Reading substitutions in a minibinder against archease

The starting design is a 64-residue minibinder that lays a loop and its second helix against archease, a protein from Thermoproteota. Every structure and binding outcome here comes from computation, and none has been measured.

Target sequence: MQCGGWMHEEHTADVLVIAYGRTLEEAFENAARGVYEVVTDTSRVEPRRRVDASIEGIDLENLLYRFIENLIAYTDSEGLVFGLFRVCKIECNGESCSIVASAWGEEFDPSRHEHRTIVKAMTYADMEIKEENGCWRVQFVVDI

Starting binder sequence: DIIEALEELKEELARQLEAIEKRYPGISRMPKDTRAKYKRIFKHHAEVTHRLRKEQKAAARRRQ

Structure prediction before any mutation:
Amino acid sequence: MQCGGWMHEEHTADVLVIAYGRTLEEAFENAARGVYEVVTDTSRVEPRRRVDASIEGIDLENLLYRFIENLIAYTDSEGLVFGLFRVCKIECNGESCSIVASAWGEEFDPSRHEHRTIVKAMTYADMEIKEENGCWRVQFVVDI
Amino acid sequence: DIIEALEELKEELARQLEAIEKRYPGISRMPKDTRAKYKRIFKHHAEVTHRLRKEQKAAARRRQ
């Protein structure tokens, strides 16, 4: 098994995103990339705008939910799509979890970007966050 | 009607989340039992939201 990257699987009428990383931070980066690959070809998205996130979640699963929802909110409100992700830090303690991250992209442009699918929302459906043998696996369903 | 029921439940759960968030602006500021309750409500709201979207999609397909 290669530890890294992302993939999609069909899930009824929605999409299951599956991502891997050598660190939890990398797995979250690849999860975000996998979400935006539902939307467009991220290799065609130029890093013209940067957005930063500092997010607190109840636990790790809630943190993932809020992180992805935060990115989707930029797409919904500003028409941004992202192609580059950096998760600087994920920390959890007995009280909460937090993430510090950045994403780079640009406004969606139908003349330059492939029009795939609108991601309407993040969900908890089939969500798993697990580590085995030094490889983190993150999966979840997004509503389209 | 299932869609109306889910919309009503979603709104009720949202009001409960907002009340907690107003009293405790930040998860780390919530007492432990409040955080547990908030977690359950948050997940329930997300699940209801997902179910509502599925029901709305199904209703739209029946109209076509």

In the binder's loop, Ile27 and Ser28 make backbone hydrogen bonds to Glu56 on a target strand. Along the second helix, binder Tyr38, Phe42 and Ala46 cover a patch formed by target Ile58, Tyr65, Arg66 and Tyr124. Farther on, binder His50 and Arg53 meet target Asp143, and binder Lys57 pairs with target Asp14.

1. Binder Arg35 forms a salt bridge and a hydrogen bond with target Glu95, while His50 touches target Thr123 and hydrogen-bonds to Asp143. Does Arg35Ala with His50Leu hurt binding? Result: Yes, predicted binding suffers badly, and the starting design remains the current lead. The candidate has no reliable placement on the target. Neither new side chain can hydrogen-bond, so two polar anchors are probably lost at once.

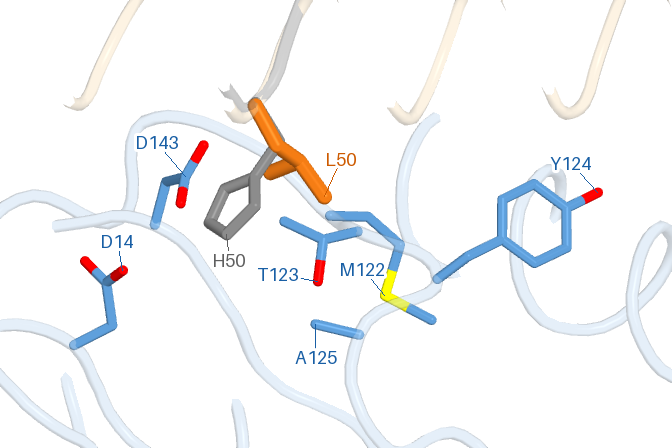
His50Leu is laid onto the earlier pose, with the old side chain gray, the new one orange, and target residues including Thr123 and Asp143 blue. Throughout, dashed lines are the polar contacts of just the one model drawn; only those that persist from model to model count as bonds in the text.

2. Gly26, in the binder's loop, only grazes target Glu56. Should Gly26Lys be considered a gain-of-binding substitution? Result: Yes, it gains predicted binding and becomes the current lead. Lys26 is also in only marginal contact with target Glu56, though a positive charge near that acid may help.

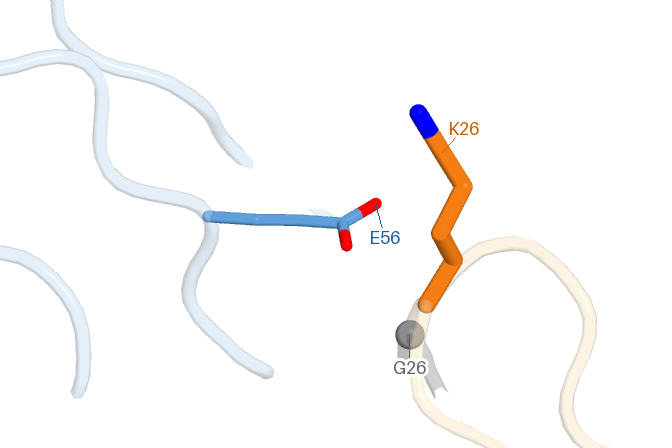
Gly26Lys is shown beside target Glu56.

3. Binder Ser28 hydrogen-bonds to target Glu56, and binder Lys43 rests against target Tyr124. Does Ser28Thr with Lys43Trp weaken the interaction? Result: Yes, the modelled interaction weakens sharply. No dependable binding arrangement emerges. Branching in the loop or a bulky ring on the helix could spoil the fit, but the two effects cannot be separated.

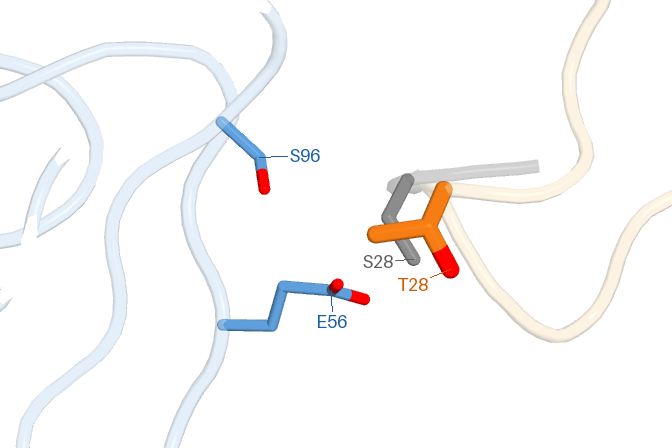
Ser28Thr is shown with target Glu56 and Ser96.

4. Binder Phe42 lies against target Tyr65, Arg66 and Tyr124, while binder Glu47 has no lasting contact. Is Phe42Tyr with Glu47Asp a gain, a loss or neutral? Result: A predicted gain, and both substitutions are carried forward. Tyr42 keeps target Tyr65 and Arg66 and trades Tyr124 for Ile58, while Asp47 brushes target Tyr124. The ring may sit better, although either substitution could be responsible.

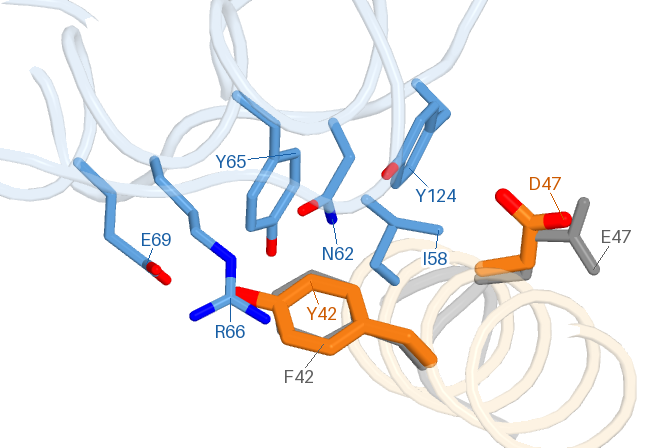
Phe42Tyr and Glu47Asp are shown with target Ile58, Tyr65, Arg66 and Tyr124.

5. Glu8, on the binder's first helix, makes no consistent contact with the target. Would Glu8Arg hurt binding? Result: Yes, computed binding suffers, and the current lead stands. Arg8 finds no partner on the target either, so the contacts do not explain the loss.

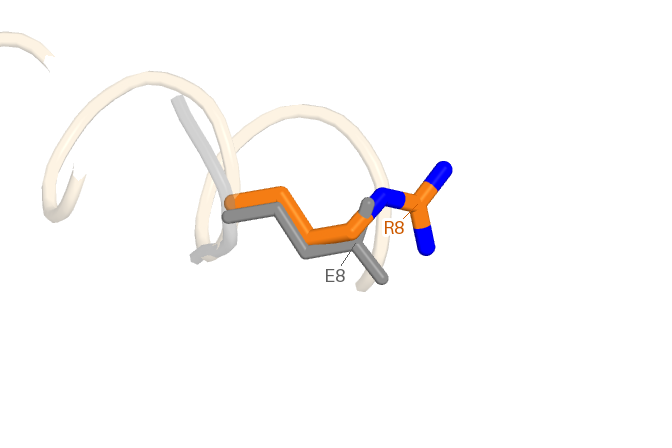
Glu8Arg is shown with no target residue close enough to draw.

6. Neither Lys22 on the binder's first helix nor Thr49 on its second holds a contact with the target. Does Lys22Ala with Thr49Gln count as a gain of binding? Result: Yes, this candidate gains predicted binding and becomes the current lead. Ala22 stays out of contact, Gln49 just reaches target Asp143, and binder Lys57 adds a hydrogen bond to the backbone of target Ala13. That end of the helix may settle better, but neither substitution can be credited alone.

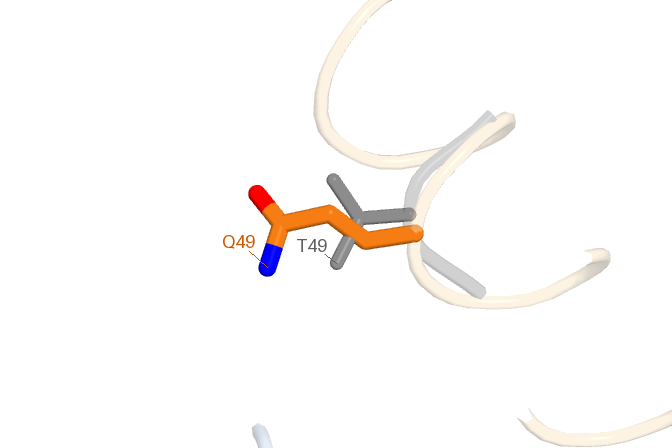
Thr49Gln is shown without any target residue in drawing range.

7. Binder Tyr38 leans on target Ile58 and hydrogen-bonds to Arg66, while binder Tyr42 touches both of those and target Tyr65. Does Tyr38Phe with Tyr42Arg weaken the interaction? Result: Yes, the predicted interaction is much weaker. The binder adopts a different pose, with Phe38 against target Ile58 and Tyr124, and Arg42 touching target Tyr124 and forming a salt bridge with Asp59. The new charge pair apparently cannot replace what the tyrosines provide.

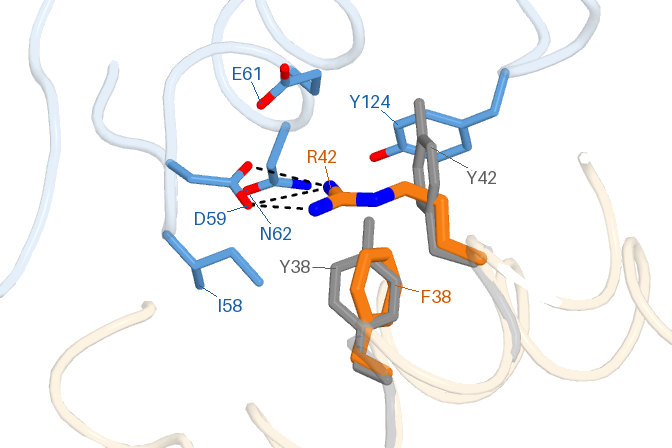
Tyr38Phe and Tyr42Arg are shown near target Ile58, Asp59 and Tyr124, with the old binder laid onto the new pose.

8. Binder Tyr42 sits on target Ile58, Tyr65 and Arg66, and binder His50 touches target Thr123 and hydrogen-bonds to Asp143. How would you label Tyr42Phe with His50Lys: gain, loss or neutral? Result: A large predicted loss. The binder cannot be placed with confidence. Since the starting design accommodates Phe42, suspicion falls on Lys50, whose flexible chain may not reproduce the fit of the histidine ring.

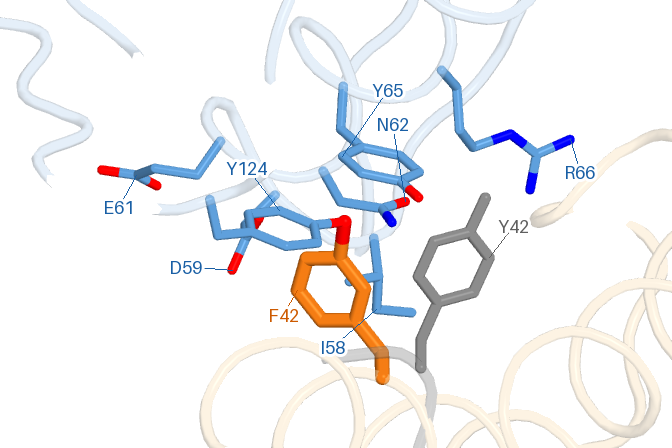
Tyr42Phe is shown among target Ile58, Tyr65, Arg66 and Tyr124.

9. Binder Tyr38 and Lys39 both press on target Ile58, the first also hydrogen-bonding to target Arg66 and the second pairing with target Asp59. Does Tyr38Gln with Lys39Tyr hurt binding? Result: Yes, binding is expected to suffer greatly. No trustworthy pose is found, plausibly because an aromatic contact and a salt bridge are given up together.

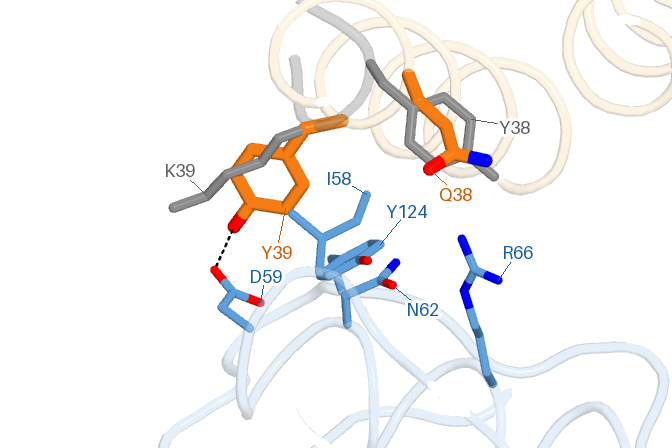
Tyr38Gln and Lys39Tyr are shown with target Ile58, Asp59 and Arg66.

10. Binder Ala19 has no regular partner on the target, while Tyr42 contacts target Ile58, Tyr65 and Arg66. Should Ala19Glu with Tyr42Phe be considered a gain? Result: No, predicted binding is about the same, and the current lead is kept. Glu19 stays out of contact, Phe42 exchanges target Ile58 for Tyr124, and binder Lys57 loses its bond to target Ala13. Either ring seems acceptable at position 42, which strengthens the case against His50Lys in candidate 8.

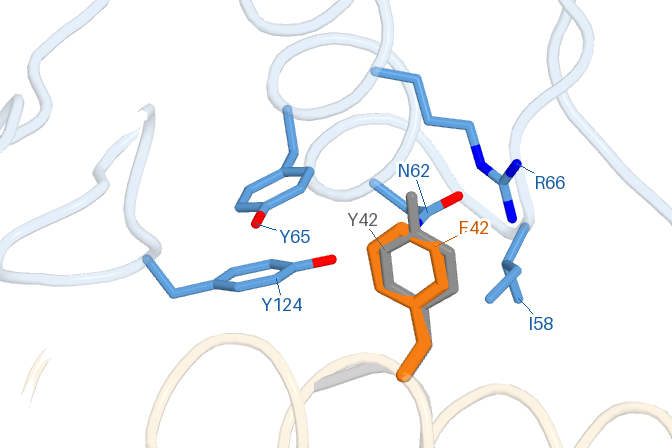
Tyr42Phe is shown with target Ile58, Asn62, Tyr65, Arg66 and Tyr124.

11. Asp1, at the binder's amino terminus, has no stable contact with the target. Does Asp1Gly weaken the interaction? Result: No, the modelled interaction is essentially unaffected, and the current lead stays. Gly1 is likewise unengaged. The bond from binder Lys57 to target Ala13 again disappears, suggesting that it contributes little.

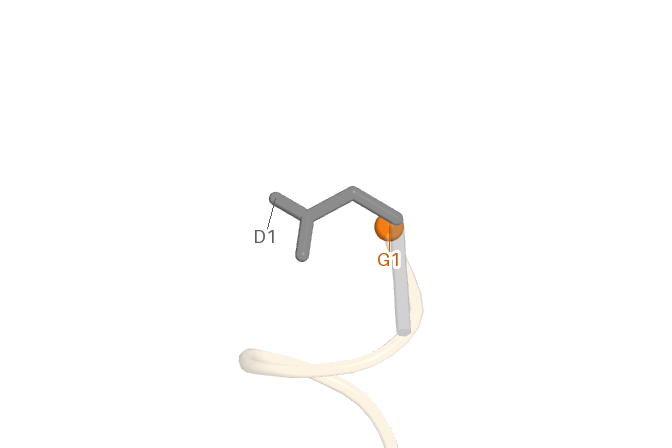
Asp1Gly is shown with no target residue near enough to draw.

12. Binder Ile27 lies along target Glu56, Gly57 and Ile58, with a backbone hydrogen bond to the first. Is Ile27Met a gain, a loss or neutral? Result: A predicted loss. Met27 keeps those contacts and reaches target Arg66, which also gains a salt bridge from binder Glu21. Binder Lys39 and Arg53 add packing too. However, binder Ser28 loses a hydrogen bond to target Glu56, binder Tyr42 leaves target Ile58, and binder Lys57 releases target Ala13. Branched isoleucine may hold its neighbours in place better than flexible methionine does.

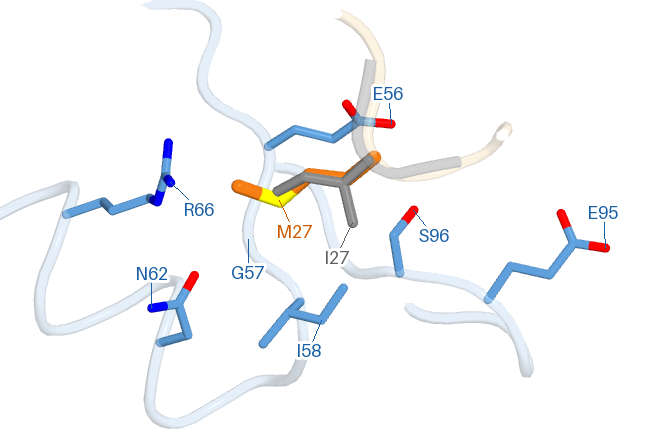
Ile27Met is shown with target Glu56, Gly57, Ile58 and Arg66.

13. Binder Arg35 rests on target Glu95 and hydrogen-bonds to its backbone, while binder Arg53 forms a salt bridge with target Asp143. Would Arg35Asn with Arg53Met hurt binding? Result: Yes, predicted binding suffers. Asn35 keeps the hydrogen bond but loses the packing. Met53 touches target Lys120, Ala121 and Asp143 but has no charge to pair with the acid. Either loss could account for the decline.

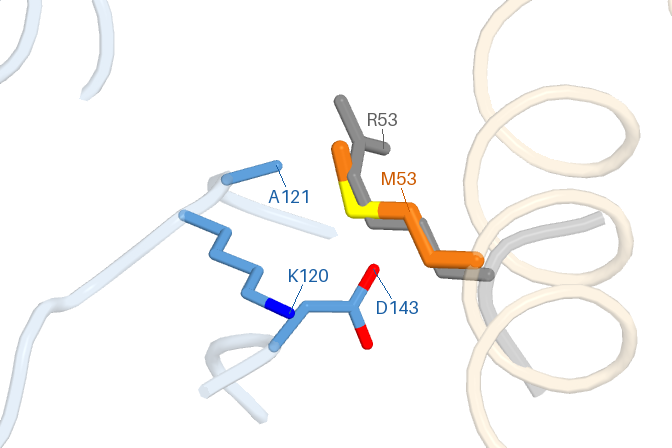
Arg53Met is shown with target Lys120, Ala121 and Asp143.

14. Binder Arg35 bonds to the backbone of target Glu95, and binder Lys43 lies against target Tyr124. Is Arg35Pro with Lys43His a gain-of-binding candidate? Result: No, it loses a great deal of predicted binding. His43 still meets target Tyr124, but Pro35 leaves target Glu95 and only skims Ile58. Proline cannot donate a hydrogen bond and may disturb the helix, making it the likelier cause, though it is not tested alone.

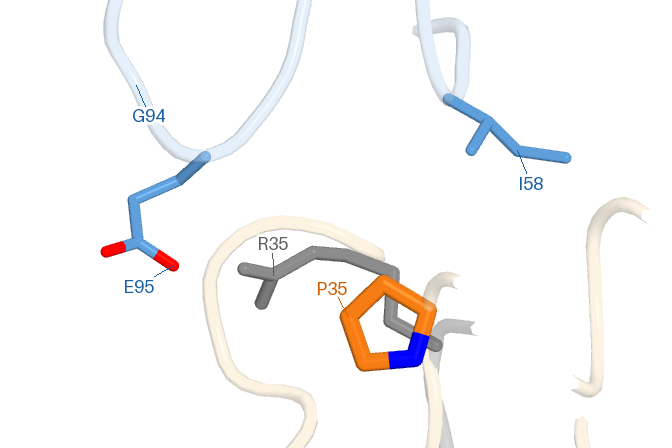
Arg35Pro is shown with target Ile58, Gly94 and Glu95.

15. Binder Asp1 and Glu8 both lack persistent contacts with the target. Does combining Asp1Gly with Glu8Arg weaken the interaction? Result: No, the predicted interaction tightens, and this candidate becomes the current lead. Neither new residue engages the target, so the contacts offer no explanation. Separately, Asp1Gly is neutral and Glu8Arg is unfavorable on an earlier lead, which argues against a simple rule that more positive charge helps.

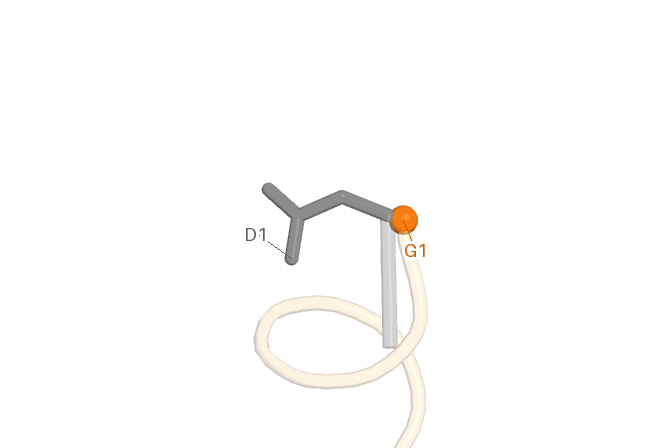
Asp1Gly is shown with the target beyond drawing range.

16. Binder Arg35 holds target Glu95, and binder Tyr42 spans target Ile58, Tyr65 and Arg66. Which label fits Arg35Tyr with Tyr42Asn: gain, loss or neutral? Result: A large computed loss. Both new residues touch target Ile58, with Tyr35 bonding to its backbone, but their other partners are gone. Binder Lys43 and His50 also lose packing against target Tyr124 and Asp143, respectively. Asparagine is probably too small to cover the patch, and removing Arg35 may add to the cost.

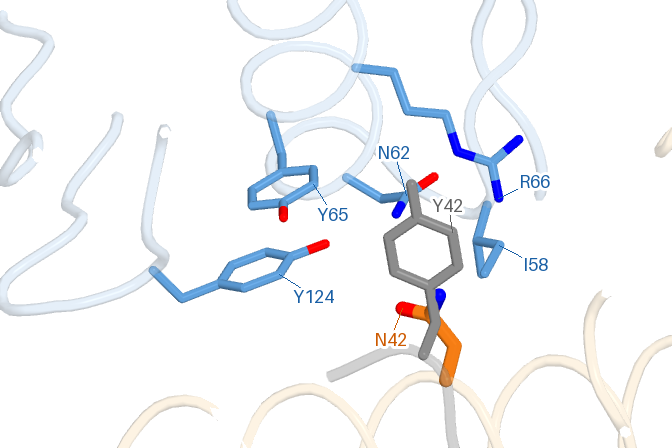
Tyr42Asn is shown with target Ile58, Tyr65, Arg66 and Tyr124.

17. Binder Tyr42 covers target Ile58, Tyr65 and Arg66, while binder Arg53 pairs with target Asp143. Does Tyr42Gln with Arg53His hurt binding? Result: Yes, predicted binding suffers severely. Gln42 makes only a hydrogen bond to target Asn62. His53 bonds to target Asp14 and touches Asp143 and Ile144, while binder His50 shifts its packing from target Asp143 to Ala125. The new hydrogen bonds seem a poor exchange for an aromatic ring and a salt bridge.

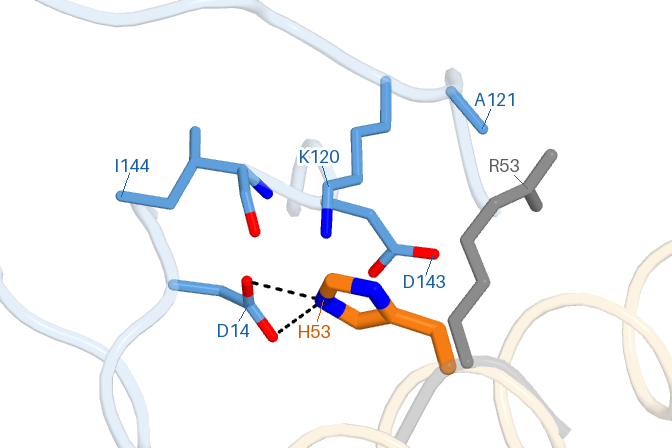
Arg53His is shown with target Asp14, Asp143 and Ile144.

The best design overall is candidate 15, which carries Asp1Gly, Glu8Arg, Lys22Ala, Gly26Lys, Phe42Tyr, Glu47Asp and Thr49Gln. Its predicted binding is far better than that of the starting design, and its interface is modelled with confidence.

Final binder sequence: GIIEALERLKEELARQLEAIEARYPKISRMPKDTRAKYKRIYKHHADVQHRLRKEQKAAARRRQ

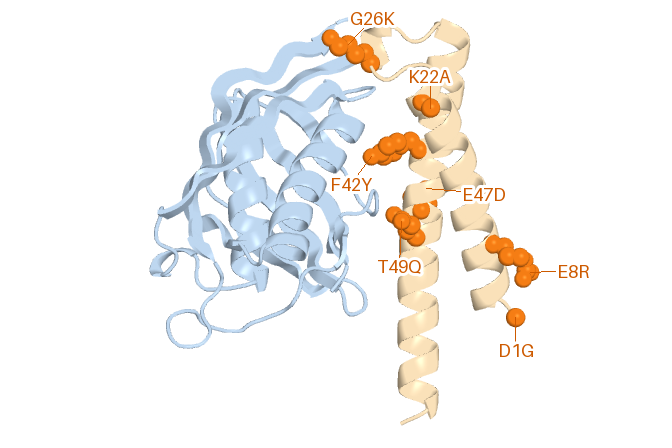
The whole final complex is shown with the target pale blue, the binder pale orange, and side chains that differ from the start as orange spheres.

So what does this target want from a binder? The predictions favor a loop that hydrogen-bonds through its backbone to target Glu56, with isoleucine at binder position 27 and serine retained at 28. On the helix, they favor aromatic rings over the patch around target Ile58, Tyr65 and Arg66: tyrosine at binder position 38, and tyrosine or phenylalanine at 42. Beside these, binder Lys43 and Ala46 rest against target Tyr124.

Around that core, the predictions favor basic or hydrogen-bonding side chains facing the target's acidic residues. Binder Arg35 meets target Glu95, Lys39 meets target Asp59, His50 and Arg53 meet target Asp143, and Lys57 meets target Asp14. They disfavor a nonaromatic residue at binder position 42, methionine at 27, and replacement of Arg35, Tyr38, His50 or Arg53. Most of those warnings rest on paired substitutions, so they are firmer for the interface as a whole than for any single position.